Client: The target is bacterial 4-carboxymuconolactone decarboxylase.

Target sequence: MAQDSYQKGLDKLMEYTLTSNDDISTHLKITEDLKDLAPDVGKYIIEFAYGDIYSRPGLTNKQRALVTISSLVTQGTEPQLELHLNTGLTAGLEPNEIVESIIQLIPYTGFPRVLNALSVAKKVFAQRDVEVEADEKELVENK

Starting minibinder: SLLNESEQKTFEKLVEKVKNGEMSTKNAIDFLYLMRRVPNEGFSDSEEGEEEFRKIVDEFLEELA

Here is the predicted structure of the unmutated complex.
């Protein structure tokens, strides 16, 4: 029998869960905050974004995270960026890959968006107790 | 049980992940809420829905013991 999109969304979301992240609690909070105003929005996120879009073949979870992070950096939507930086680490992005992906956007979205995004990344790395490896910190030594 | 076949499969996977240290108990319970309460808004504020969910959480915690 065909699996419904909501269950597919839950299955996909489970691939991003770790002991140290809040992705699940964030989606629960969205639904609860909106239950008296727009009760179906949390459901649509799970079934459409995760169930239909994230579950498409052709990209790995890691590749999807890079695309998503790039979009959110450019838009400047920092609460969603924080969520998806966590998702990206869970999907296997290394801290240096995240930093380089954000730096890559300077020519296209400018310094203000990138500086804000790097600040969000620093916060997430601290929360996850991860850091950029020592040989990859050369760019930071002259600050 | 209170869970359909698909939900039971998810429940069992959550138990495994918590036992393996891959997911916190808190995150697993929030996930159960996303699975059970979010698609069934008629249960989100009802006394029956709250009692049903408490039973699911109690069973989950028992499986971890």

Consultant: Every structure and every effect on binding here is a computed prediction, not a measurement.

Client: What happens with binder Lys13 to Arg in helix 1, plus Glu41 to Leu in a loop?

Consultant: The pair is predicted to be neutral. Arg13 keeps lysine's contact with target Met14 and adds a salt bridge to target Asp11. Leu41 reaches target Thr31 and Pro39, where glutamate has no steady partner. These extra contacts bring no net benefit, so the starting design remains the parent sequence.

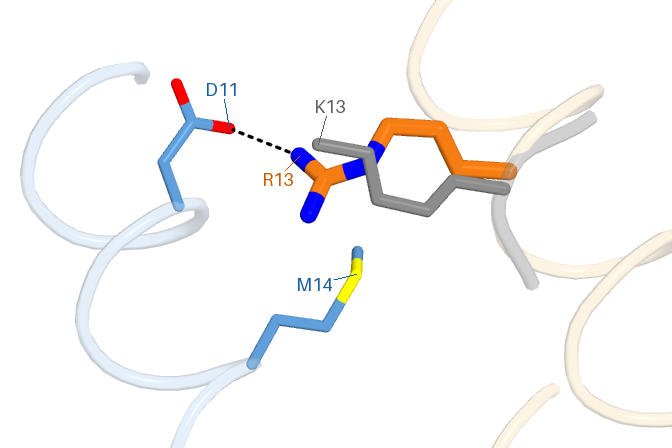
Lys13 to Arg beside target Asp11 and Met14, with the old side chain gray, the new one orange and target residues blue. These views use one predicted model apiece and draw its polar contacts as dashes; a bond that most other predictions lack is treated as absent in the text.

Client: And Lys13 to Arg with Lys17 to Asn, also in helix 1, and loop Val38 to Phe?

Consultant: Predicted affinity is about unchanged, and the parent sequence stays. Arg13 trades target Met14 for the Asp11 salt bridge, and the shorter Asn17 only grazes that methionine. Phe38 keeps valine's contacts with target Tyr6, Thr31 and Lys43 and adds Gly42. Gains and losses may cancel.

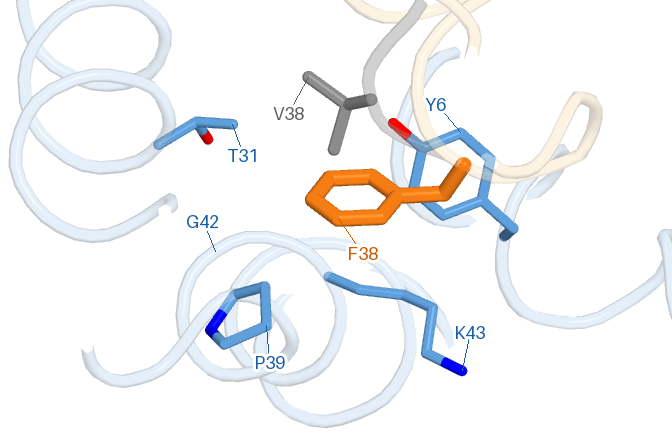
Val38 to Phe with target Tyr6, Thr31, Gly42 and Lys43.

Client: What about Tyr33 to Ile in helix 2?

Consultant: The calculation has no preference, so tyrosine stays. Both side chains rest against target Leu28, suggesting that this contact does not need an aromatic ring.

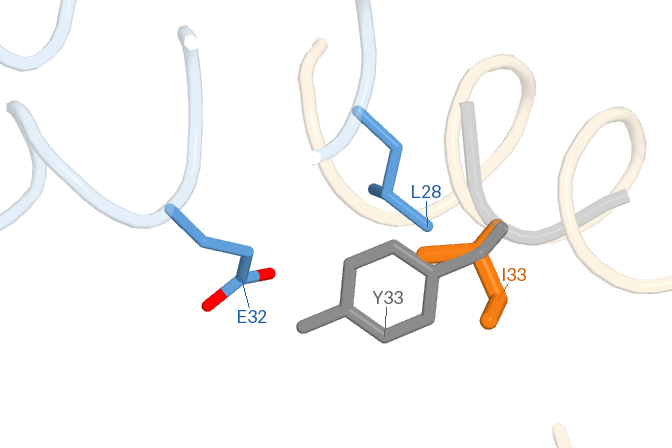
Tyr33 to Ile near target Leu28 and Glu32.

Client: Lys26 to Ser and Asp30 to Leu, in the same helix?

Consultant: This variant is also predicted to be neutral and is not kept. Both original side chains hydrogen-bond to target Ser25. In a shifted pose, Ser26 bonds to target Asp22 instead, while Leu30 lies against target Leu28 and Glu32. A new backbone hydrogen bond between binder Ser24 and target Thr19 may help compensate.

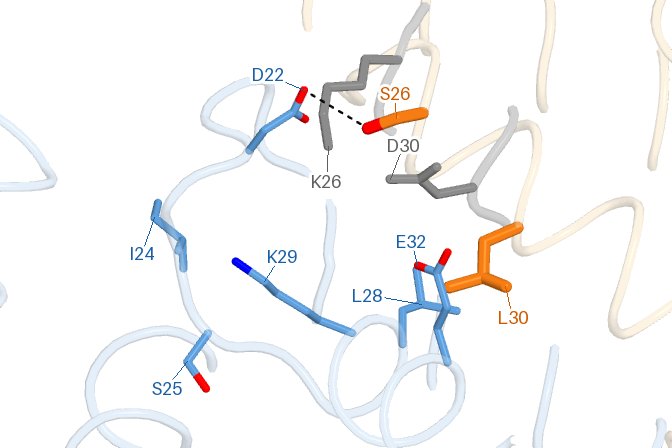
Asp30 to Leu and Lys26 to Ser with target Asp22, Ser25, Leu28 and Glu32.

Client: How does Glu41 to Pro fare?

Consultant: Predicted affinity increases, making this the parent sequence. Proline only brushes target Pro39, so direct contact explains little. Its ring restricts the backbone and may settle the loop, helping to seat helix 2: binder Asp30 and Leu34 now touch target Ile24, and binder Phe31 reaches target Thr17.

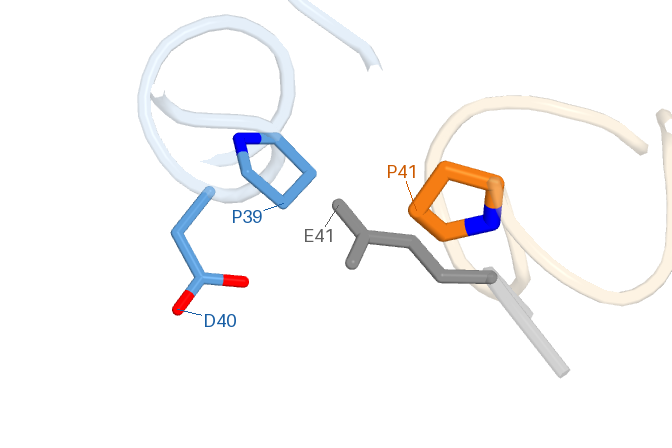
Glu41 to Pro near target Pro39 and Asp40.

Client: And Ser46 to Ala, farther along that loop?

Consultant: It is expected to hurt, so serine stays. Neither residue has a steady target contact, yet binder Asp45 loses its salt bridge to target Lys35, and binder Phe31 leaves target Thr17. The hydroxyl may support the loop's shape, though the contacts do not establish that.

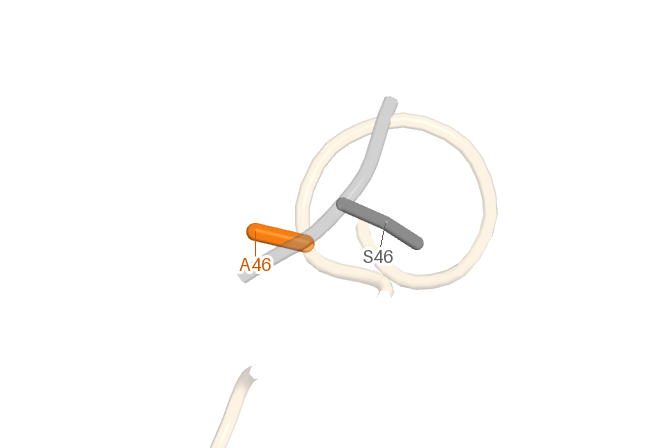
Ser46 to Ala, with the old binder overlaid on the new pose and no target residue near enough to draw.

Client: What of Thr10 to Tyr in helix 1, Leu34 to Phe in helix 2 and loop Ser44 to Thr?

Consultant: The calculation strongly disfavors this variant, and it is dropped. In the parent sequence, Thr10 hydrogen-bonds to target Gln7, Leu34 sits among target Ile24, His27, Leu28 and Ile46, and binder Ser44 has no steady partner. The variant cannot be placed reliably on the target, so no single substitution can be blamed.

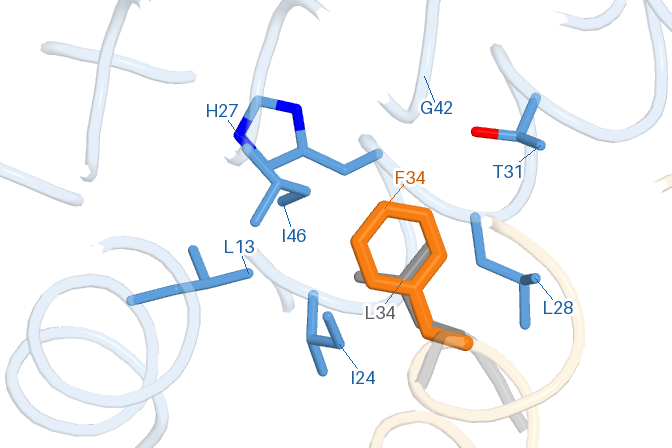
Leu34 to Phe with target Ile24, His27, Leu28 and Ile46.

Client: Asn27 to Met in helix 2, with Gly49 to Ala in helix 3?

Consultant: Predicted affinity decreases, and neither is kept. Asparagine's amide hydrogen-bonds to the target backbone at Leu18 and Asn21. Methionine touches target Thr17 and Thr19 but cannot replace those bonds. That is the likelier cause, since binder position 49 has no steady contact either way.

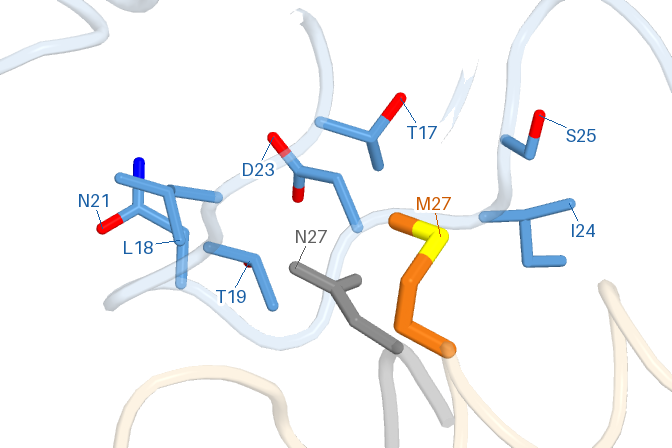
Asn27 to Met beside target Thr17, Leu18, Thr19 and Asn21.

Client: Suppose helix 2 takes Phe31 to Met, Tyr33 to Glu and Leu34 to Val.

Consultant: The combination is predicted to be deleterious and is set aside. Met31 keeps most of the ring's partners but loses target Thr17. Glu33 lacks tyrosine's hydrogen bond to target Glu32. Val34 gives up target Ile24, His27 and Ile46, though it gains Leu10 and a backbone bond to Tyr6. Thinner hydrophobic packing is a plausible cause.

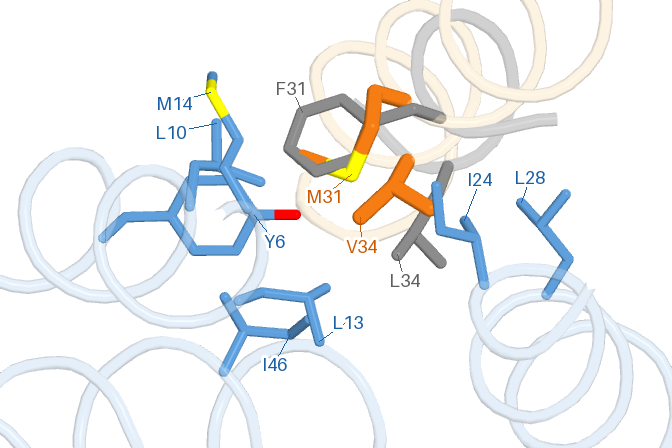
Leu34 to Val and Phe31 to Met with target Leu10, Leu13, Met14, Ile24 and Leu28.

Client: What about Leu34 to Phe and Arg37 to Met in helix 2, with Ala65 to Gln at the C-terminus?

Consultant: Together they are expected to help, and all enter the parent sequence. Phe34 keeps leucine's partners and adds target Leu13 and Thr31, apparently filling the hydrophobic site more fully. Met37 loses arginine's salt bridge to target Glu32, but gains target Leu28 and removes a positive charge near target Lys35. Gln65, like alanine, has no steady contact. The credit cannot be divided among them.

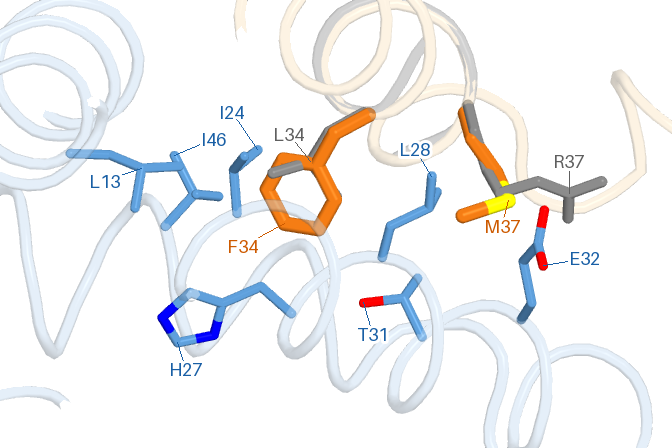
Leu34 to Phe and Arg37 to Met among target Leu13, Leu28, Thr31, Glu32 and Ile46.

Client: And Thr10 to Tyr by itself?

Consultant: Predicted affinity decreases sharply, so threonine stays. Tyrosine lies against target Leu10 and Met14 and bonds to that leucine's backbone, but binder positions 6 and 10 both lose hydrogen bonds to target Gln7. The bulky ring may unseat helix 1, which could also explain the earlier variant containing it.

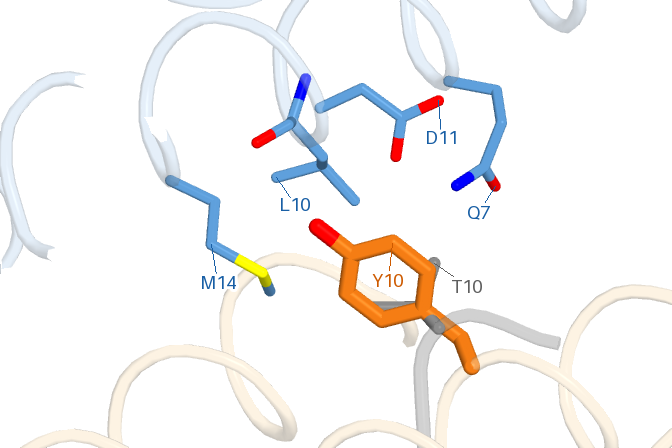
Thr10 to Tyr with target Gln7, Leu10, Asp11 and Met14.

Client: What does loop Phe43 to Ala do?

Consultant: It makes little predicted difference and is not adopted. Neither side chain steadily touches the target, so the ring seems dispensable for the interface. Elsewhere, binder Asn27 exchanges bonds to target Asn21 for bonds to Ser20 and Asp22.

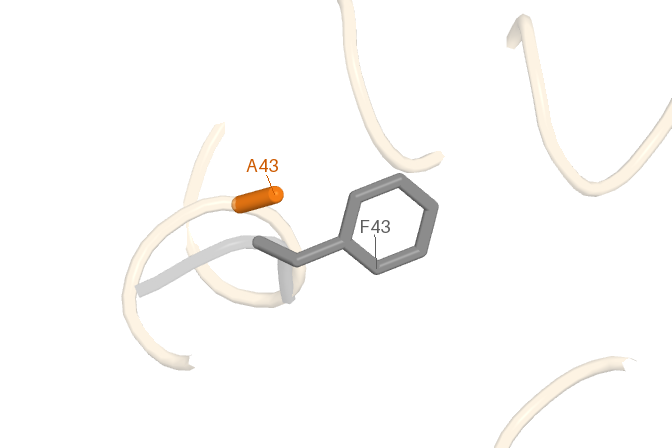
Phe43 to Ala, with no target residue close enough to show.

Client: Asn27 to Met together with Met37 to Val?

Consultant: This is predicted to be strongly deleterious, leaving the parent sequence as it is. Met27 again forfeits the hydrogen bonds to the target loop, and binder Ser24 loses its hold there too. The shorter Val37 misses target Leu28 and scarcely reaches Thr31 and Glu32. Both substitutions may contribute.

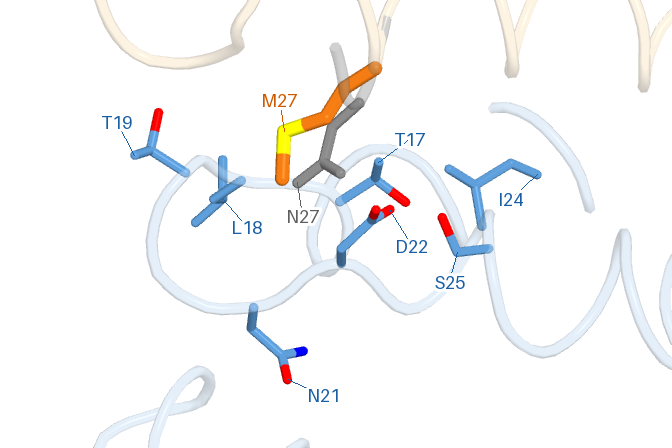
Asn27 to Met with target Leu18, Thr19, Asn21 and Ile24.

Client: How about Val38 to Asp?

Consultant: A large drop in predicted affinity rules it out. Valine nestles against target Gly42, Lys43 and Ile46, whereas aspartate finds no steady partner and the pose shifts. Despite the nearby lysine, burying a carboxylate on this patch probably costs too much.

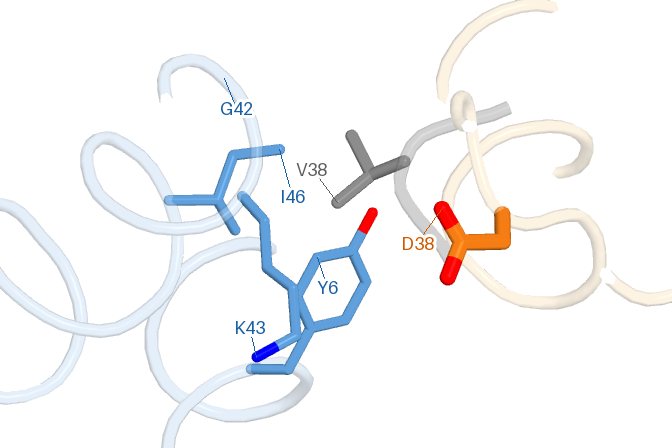
Val38 to Asp near target Tyr6, Gly42, Lys43 and Ile46.

Client: And Asn27 to Gly, Asp30 to Asn and Tyr33 to Ser?

Consultant: These are expected to hurt badly, and none is carried forward. Gly27 has no side chain to bond with the target loop. Asn30 loses target Ile24 and the hydrogen bond to Ser25, while binder Ser33 no longer reaches target Leu28. Glycine may also destabilize helix 2.

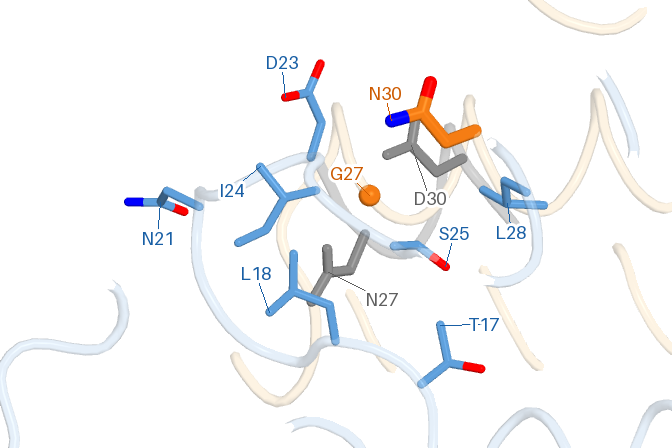
Asn27 to Gly and Asp30 to Asn with target Leu18, Asn21, Ile24, Ser25 and Leu28.

Client: What about Tyr33 to Ala, with Phe53 to Trp in helix 3?

Consultant: The calculation favors this pair, which becomes part of the parent sequence. Alanine's methyl still touches target Leu28. The larger Trp53 reaches target Tyr6, where phenylalanine has no steady contact, and binder Val38 and Asn40 also gain contacts with that tyrosine. Enclosing it may explain the gain, though neither substitution is tested alone.

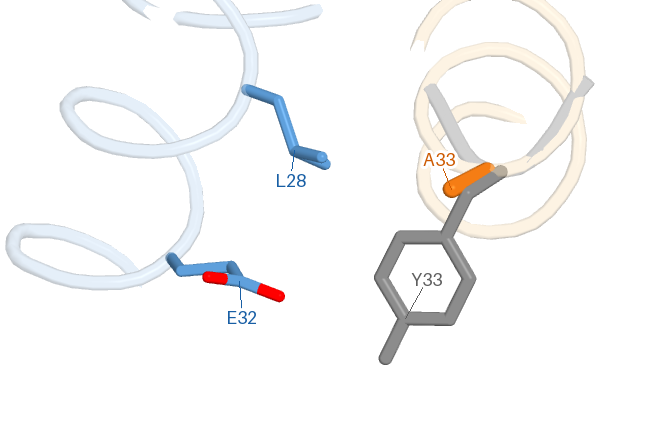
Tyr33 to Ala beside target Leu28 and Glu32.

Client: Which design is best overall?

Consultant: That latest variant, with a confidently modelled interface and predicted affinity far above the start. It carries Tyr33 to Ala, Leu34 to Phe, Arg37 to Met, Glu41 to Pro, Phe53 to Trp and Ala65 to Gln.

Final sequence: SLLNESEQKTFEKLVEKVKNGEMSTKNAIDFLAFMRMVPNPGFSDSEEGEEEWRKIVDEFLEELQ

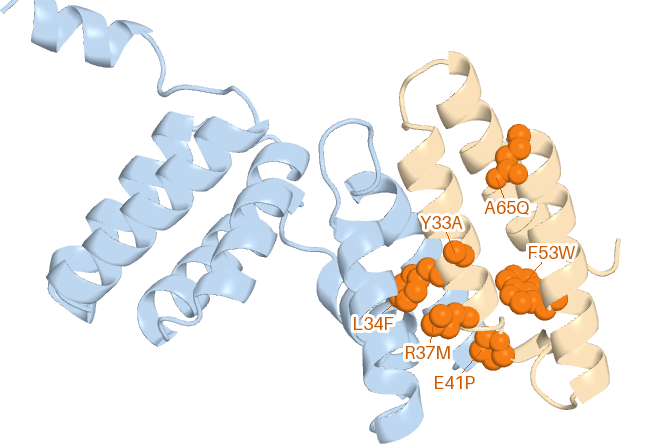
The final complex, with the target pale blue, the binder pale orange and side chains that differ from the start as orange spheres.

Client: So what does this target want from a binder?

Consultant: The predictions favor large hydrophobic side chains on helix 2. Binder Phe31 and Phe34 together cover target Leu10, Leu13, Met14, Ile24, Leu28 and Ile46, flanked by the binder's long Met37 and nonpolar Val38. Polar anchors border this core: binder Asn27 bonds to the target backbone at Leu18 and Asn21, binder Asp30 to target Ser25, and binder Thr10 to target Gln7. Binder Pro41 and Trp53 gather around target Tyr6, while binder position 33 can be as small as alanine, and positions 13, 26, 30 and 43 tolerate some change.

The calculation most clearly disfavors bulky tyrosine at binder position 10, negative charge at 38 and alanine at 46. Variants that replace Asn27, or shrink positions 31, 34 or 37 below the phenylalanine, leucine and methionine tried there, also lose predicted affinity, although that evidence comes only from combined substitutions.